# Antibody substitutions against a HigB family toxin

The target is a type II toxin-antitoxin system HigB family toxin from Hyphomicrobiales.

Target sequence: MIVIDRRVLQEFVDSLDEMGVQLAASSALSAWMEEVGRASWTSIGEVKSLYPTARTLSGEHIVFNILGTDYCLDVKVDFEKGIVWTKWIGTPDEHNRTYGTGN

Starting antibody, with heavy (HC) and light (LC) chains each numbered sequentially: VH: EVQLVQSGAEVKKPGESLRISCKGSGYSFTVGFVEWVRQMPGKGLEWMGDIFLKKLKTNYSPSFQGHVTISADKSISTAYLQWSSLKASDTAMYYCARLNSKDLDANIYWGQGTLVTVSS VL: DIVMTQTPLSLPVTPGEPASISCKSSQSLLSERFKMNGPTWYLQKPGQSPQLLIYWATIRASGVPDRFSGSGSGTDFTLKISRVEAEDVGVYYCQNLLKLPYTFGQGTKLEIK

Structure prediction before any mutation:
């Protein structure tokens, strides 16, 4: 897969105000991007095989856990073109407020 | 390439003020952290504190709280370590180090050090 | 404050032989929520600034030779050099980056016999 709009990930990492947390988030997102870069996903089932905790929202959004459950990464996936669009990353509480998923 | 260049060696007397500098290049000085580390002659490394550049938020080791001030001027890509009144026990090598995650490649880069000698 | 205790403080080694340095923290450096671990390791060569070797106990920084490896969990961590080279001489430090203040260990001086 090709990951697009890496700026969202960089801005998130740059926002973290504790050195240890920023280092950890950078490492986790770099590893995530490398794994996705090697992947050839054609369905949500293949995504969940590698990332069992990944979930779908209404529409084409897939949500990954980053640094355990502290952060979630919201992407759109085009399985035909092999593209992953990074849309948003932040806390689950922020995500719920933004997308109105209800508790 | 991320680089940190520190100001030159200083020879001071007890009670004098001092500000040493750490100038960054090779990546934006608006994000990441600068930390200051003391190394007394023949001793190990001691974390003094840091500054989060995006918000200029500082953290200090309890051992240095109230004795030093950490600051930065983002317009000239420079961080500072400052004493209002030096003590002879401040004689040490002082390093700045920068944590940043350019292109999500986290690393810690070190300056060359600034030797501060405080003697009567 | 988390106290970082290194052993040994002095480590004479024959070139080509392995070396092992212990770092123990007074509190756990394991983040169960993040599944992330432990200390950052540095080498300070004689007359030089420190340089990053390993972060999160096990992750080698870019450009660090693979003869350096880190291991451990919780409070007990180890830096290993599989085959010591002359350029590995210097003082090794572990640092807590999990909780403020970000304390260092005392250092381990590695030297050639």

Every binding outcome here derives from predicted structures, so both are computed rather than measured.

## HC F33Y/F52I and LC Y102F

Claim: this mutant should bind better than the starting design. Agree or disagree?

Prediction: Disagree; it binds far worse. Originally, HC F33 rests against target D17, E18, M19 and Q22, HC F52 against target S15 to D17, and LC Y102 against target M19. The mutant cannot be placed reliably, so its contacts offer no explanation. The starting design remains the current lead.

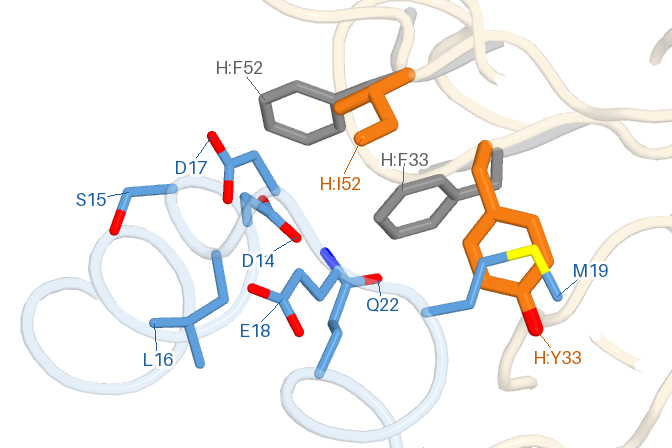
HC F33Y/F52I laid onto the earlier pose near target D14 to M19, with old side chains gray, new ones orange and target residues blue. Here and below, any dashes link polar atoms that lie close in one sampled model; the text goes by what most predictions agree on, which may be fewer bonds.

## HC G32T/L104V/D105M

Do these substitutions tend to improve or spoil binding?

Prediction: They tend to spoil it. In CDR-H3, HC V104 keeps leucine's packing with target L9 and L29 but trades Q10 and V13 for M33. HC positions 32 and 105 make little contact before or after. Several hydrogen bonds are gained, so the cause is unclear.

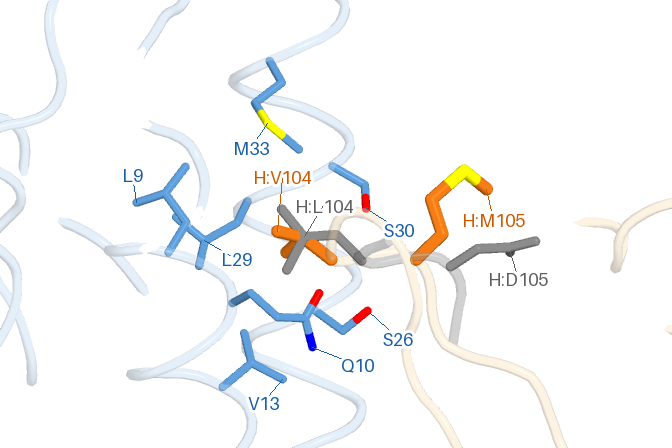
HC L104V/D105M beside target L9, Q10, S26, L29 and M33.

## HC T30S/V31T/N100V

Is binding enhanced in this mutant?

Prediction: Yes, enhanced. HC T31 meets target D14 as valine did, and its hydroxyl may better suit that acidic neighbor. HC positions 30 and 100 still lack stable contacts. HC S101 gains a hydrogen bond to target Q10, and HC L104 shifts from target V13 to S30, suggesting a loop adjustment. All three substitutions enter the current lead, with none individually credited.

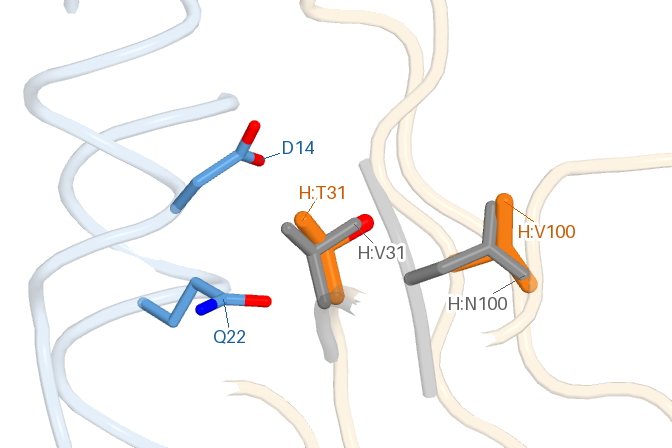
HC V31T/N100V with target D14 and Q22.

## HC G32Y/F52N/S101Y

Would these substitutions disrupt binding?

Prediction: Yes, severely. HC F52 covers target D14 to D17, whereas asparagine only grazes L16, and HC K57 loses its salt bridge to target D17. HC Y101 replaces hydrogen bonds to target Q10 and S26 with packing, while HC Y32 hardly reaches the target. Losing the ring at HC 52 or serine's bonds could each matter.

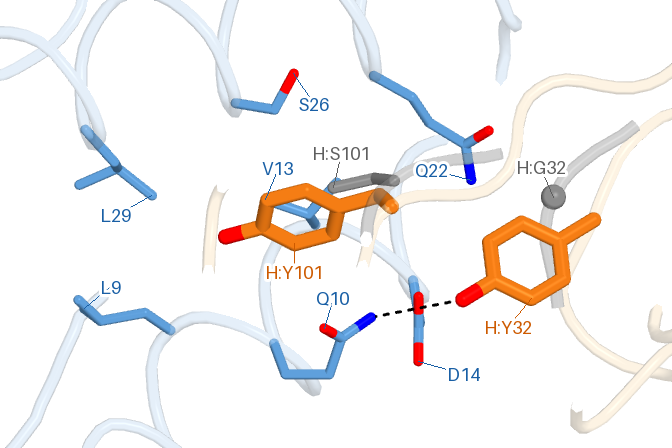
HC G32Y/S101Y near target Q10, V13, D14 and S26.

## LC L97S

Is binding gained or reduced with LC L97S?

Prediction: Neither; it is about unchanged. This CDR-L3 leucine only brushes target M19, G20 and L23, so probably little is lost when serine falls out of contact. The current lead keeps leucine.

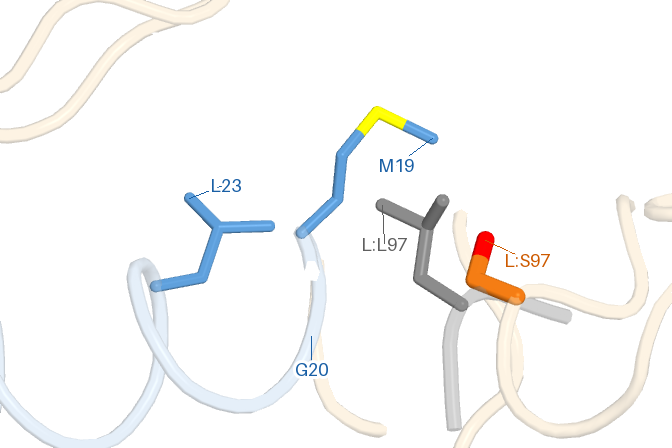
LC L97S beside target M19, G20 and L23.

## HC K55D/L104T and LC A57S

Claim: this mutant should outperform the current lead. Agree or disagree?

Prediction: Disagree; it binds much worse. HC T104 loses leucine's packing and backbone hydrogen bond with target Q10 and brings a polar group beside target L9 and L29. HC 55 and LC 57 lack stable contacts either way, but the HC K57 salt bridge to target D17 disappears. Poorer hydrophobic burial and added negative charge near an acidic loop are plausible causes.

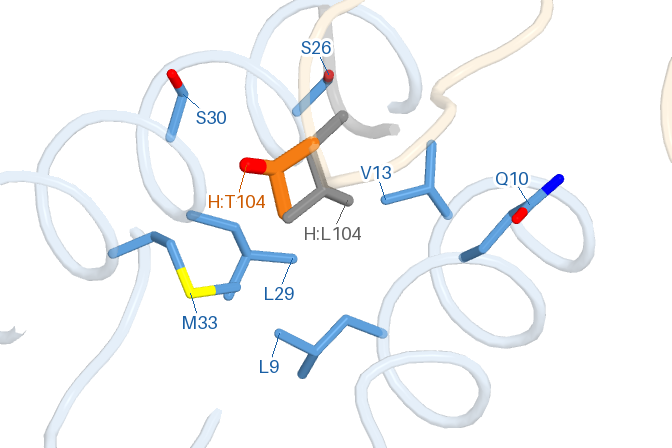
HC L104T among target L9, Q10, S26, L29 and S30.

## HC F52H/K57N and LC F34M

Is this combination likely to help or harm binding?

Prediction: It seems to do neither. HC H52 keeps a ring against target D17 and hydrogen-bonds to the backbone of target D14 and L16. HC N57 gives up the salt bridge to target D17, but HC K55 forms one, perhaps compensating. LC M34 retains target L67 while exchanging V21 for D70. None is carried forward.

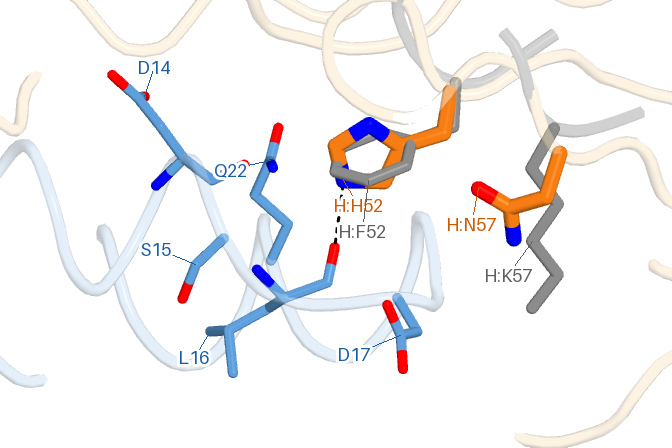
HC F52H/K57N beside target D14 to D17.

## HC F33W/F52V/S101F

Does this mutant show enhanced binding?

Prediction: No, it is greatly diminished. In the current lead, HC F33 and F52 cover target D14 to M19, and HC S101 hydrogen-bonds to target Q10 and S26. Resizing all three may spoil the fit, but no dependable bound arrangement emerges to confirm this.

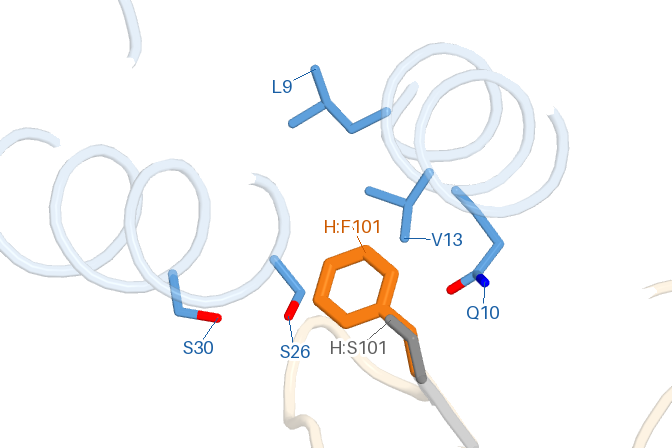
HC S101F with target L9, Q10, V13, S26 and S30.

## HC G32R

Would HC G32R disrupt binding?

Prediction: Yes, badly. Glycine scarcely reaches target Q22, whereas arginine presses against target D14 and Q22 and forms a salt bridge with D14. These added contacts do not explain the loss; CDR-H1 may need glycine's small size or backbone freedom.

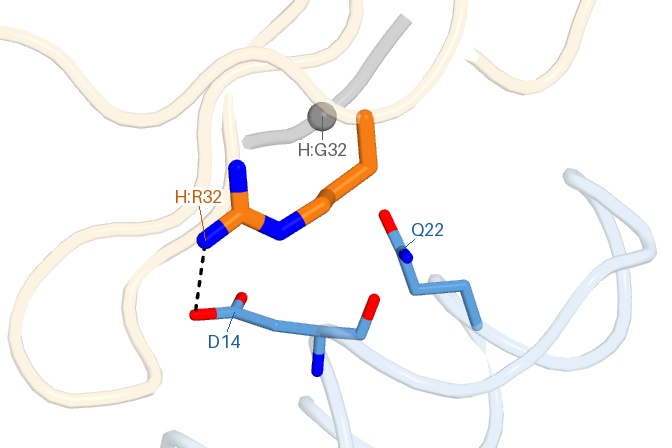
HC G32R beside target D14 and Q22.

## HC F52L/L104I and LC Y102K

Is binding gained or reduced with these substitutions?

Prediction: Sharply reduced. HC L52 retains only D17 of the target stretch D14 to D17, and LC K102 nearly loses tyrosine's contact with target M19. HC I104 stays against target L9 and L29. Thinner packing on the target loop, with a charge near its methionine, may be responsible.

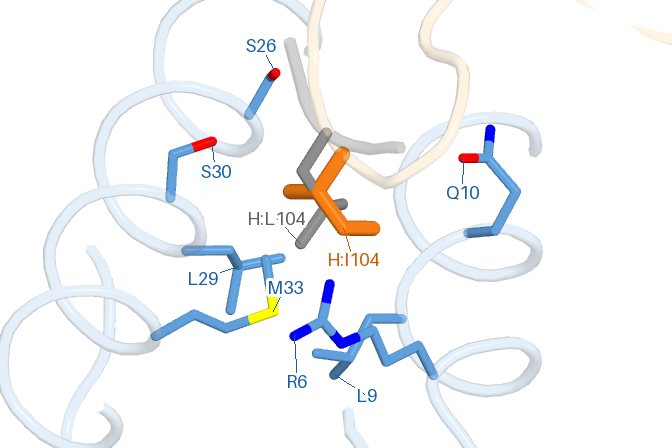
HC L104I among target L9, Q10, S26, L29 and M33.

## HC K57H and LC R33L/M36Y

Claim: this mutant should bind better than the current lead. Agree or disagree?

Prediction: Disagree; it is about equal. HC H57 loses the salt bridge to target D17, LC L33 touches target D70 without arginine's charge pairing, and LC Y36 loses methionine's contact with target A24. These interactions appear dispensable, and the current lead stands.

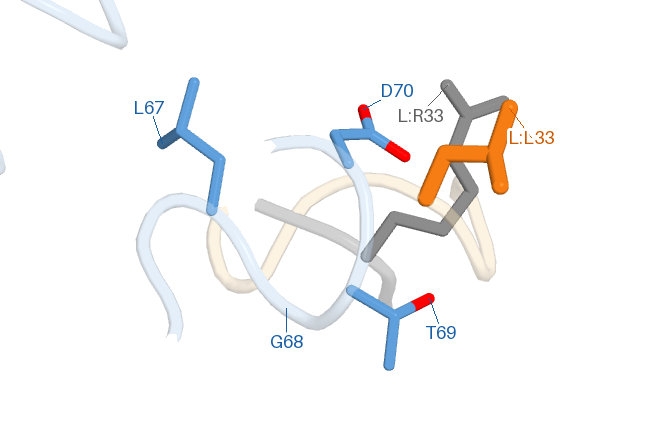
LC R33L near target L67 to D70.

## HC F33W/F52L/S101N

Do these changes tend to improve or spoil binding?

Prediction: They tend to spoil it. HC W33 keeps phenylalanine's partners, and HC N101 still hydrogen-bonds to target Q10 and S26. However, HC L52 holds only target D17, HC K57 loses its salt bridge there, and HC E35 leaves target M19. A looser grip on this loop may explain the decline.

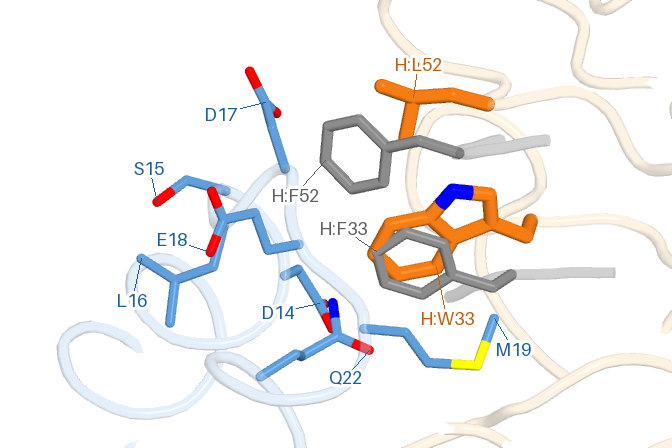
HC F33W/F52L beside target D14 to M19 and Q22.

## LC P39V

Is binding enhanced by LC P39V?

Prediction: Yes, enhanced. Neither proline nor valine makes stable target contact, so the effect is presumably indirect, perhaps through repositioned loops. HC A106 now meets target L23, LC F34 reaches target A24, and LC R33 hydrogen-bonds to target Y71. The substitution joins the current lead.

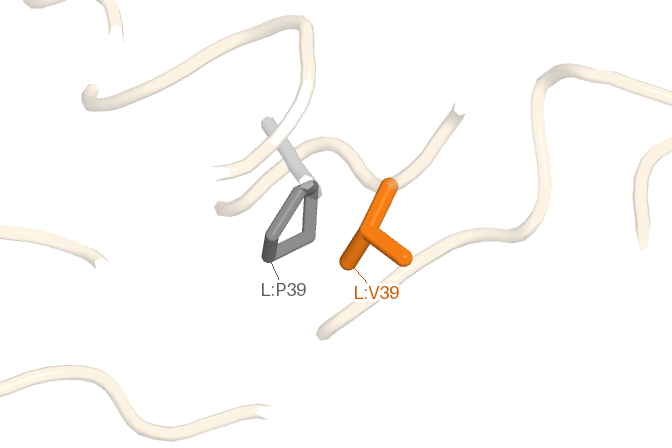
LC P39V, with no target residue close enough to draw.

## HC L104R

Would HC L104R disrupt binding?

Prediction: Yes, severely. Leucine nestles among target L9, Q10, L29 and S30, with backbone hydrogen bonds to Q10 and S26. Arginine loses all of these, lying against target M33 and near target R6. Lost hydrophobic packing and repulsion between positive charges probably both contribute.

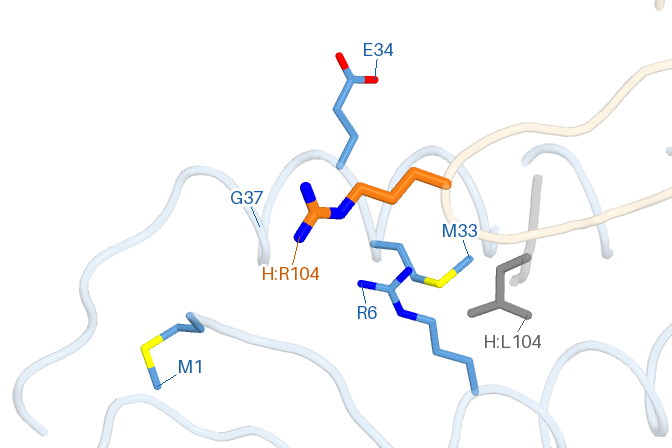
HC L104R near target R6, M33 and E34, with the old binder laid onto the new pose.

## LC I59V

Is binding gained or reduced with LC I59V?

Prediction: Neither; it is essentially unchanged. Both side chains merely skim target S27 from CDR-L2, so removing one methyl group probably matters little. The current lead keeps isoleucine.

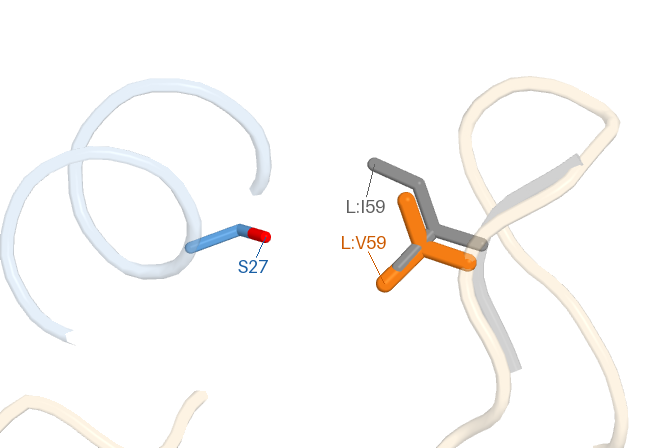
LC I59V beside target S27.

## HC F33D

Claim: HC F33D should improve on the current lead. Agree or disagree?

Prediction: Disagree; it binds far worse. Phenylalanine lies against target D17, E18, M19 and Q22, all of which aspartate hardly reaches. The HC K57 salt bridge to target D17 also goes. Replacing a broad ring with a negative charge likely suits this acidic loop poorly.

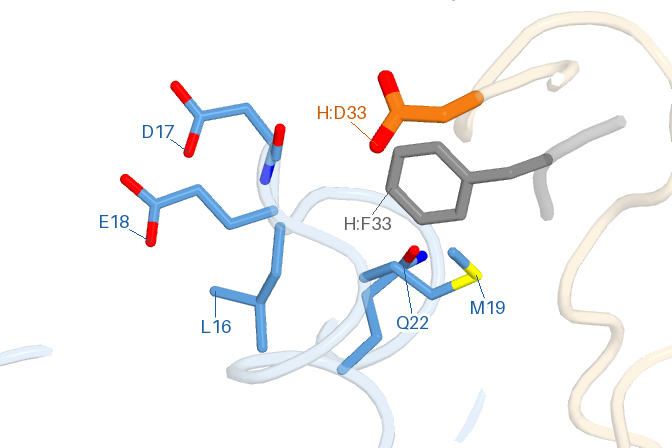
HC F33D near target D17, E18, M19 and Q22.

## HC F52Y/S101Y and LC W56M

Would you expect this combination to improve or spoil binding?

Prediction: It spoils it greatly. HC Y101 packs against the target but forfeits serine's hydrogen bonds to target Q10 and S26, and HC D103 and L104 lose their backbone bonds to target Q10. LC M56 loses tryptophan's packing and hydrogen bond at target G20. HC Y52 keeps its contacts and adds a bond to the target S15 backbone, so the other two substitutions seem likelier causes.

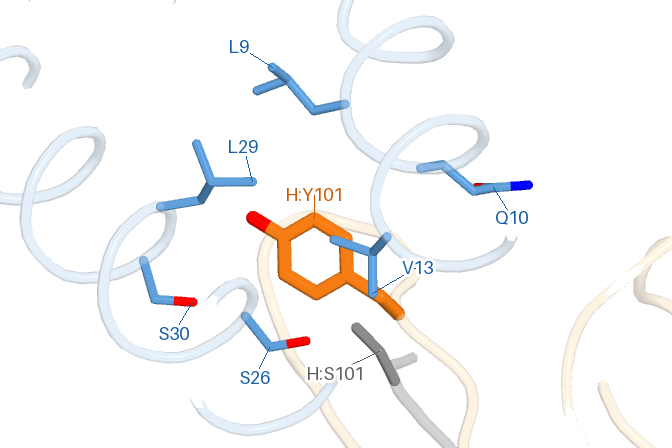
HC S101Y among target L9, Q10, V13 and S26.

## The final design and what the target wants

The best design carries HC T30S/V31T/N100V and LC P39V. It has a confidently modelled interface and is predicted to bind far better than the start.

Final sequence: VH: EVQLVQSGAEVKKPGESLRISCKGSGYSFSTGFVEWVRQMPGKGLEWMGDIFLKKLKTNYSPSFQGHVTISADKSISTAYLQWSSLKASDTAMYYCARLVSKDLDANIYWGQGTLVTVSS VL: DIVMTQTPLSLPVTPGEPASISCKSSQSLLSERFKMNGVTWYLQKPGQSPQLLIYWATIRASGVPDRFSGSGSGTDFTLKISRVEAEDVGVYYCQNLLKLPYTFGQGTKLEIK

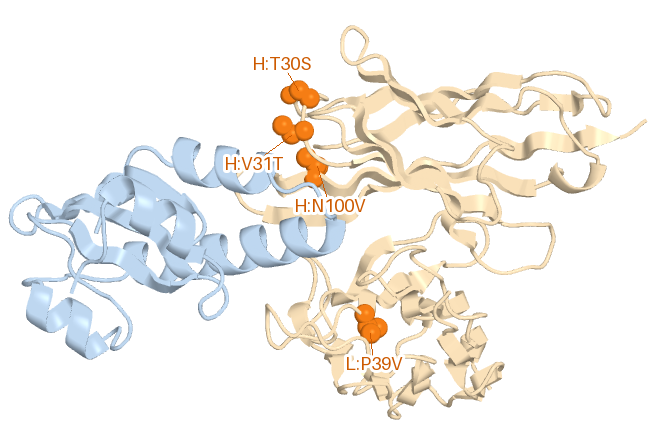
The final complex, with the target pale blue, the binder pale orange and side chains that differ from the start as orange spheres.

The predictions favor rings against the target's D14 to M19 stretch: phenylalanine at HC 33 and HC 52, with histidine tolerated at the latter in one combination, and LC Y102 on target M19. Along the target helices, they favor hydrophobic HC L104 against target L9 and L29, small, hydrogen-bonding HC S101 at target Q10 and S26, and LC W56 over target G20, L23 and A24. Of these positions, only HC 33 and 104 are tested alone, so the other preferences are less certain.

The predictions disfavor an acid at HC 33, arginine at HC 104, replacement of HC G32 and probably bulky rings at HC 101. The salt bridges from HC K57 and LC R33 appear optional. Computed gains come from modest substitutions beside or behind the interface that leave its main contact side chains in place.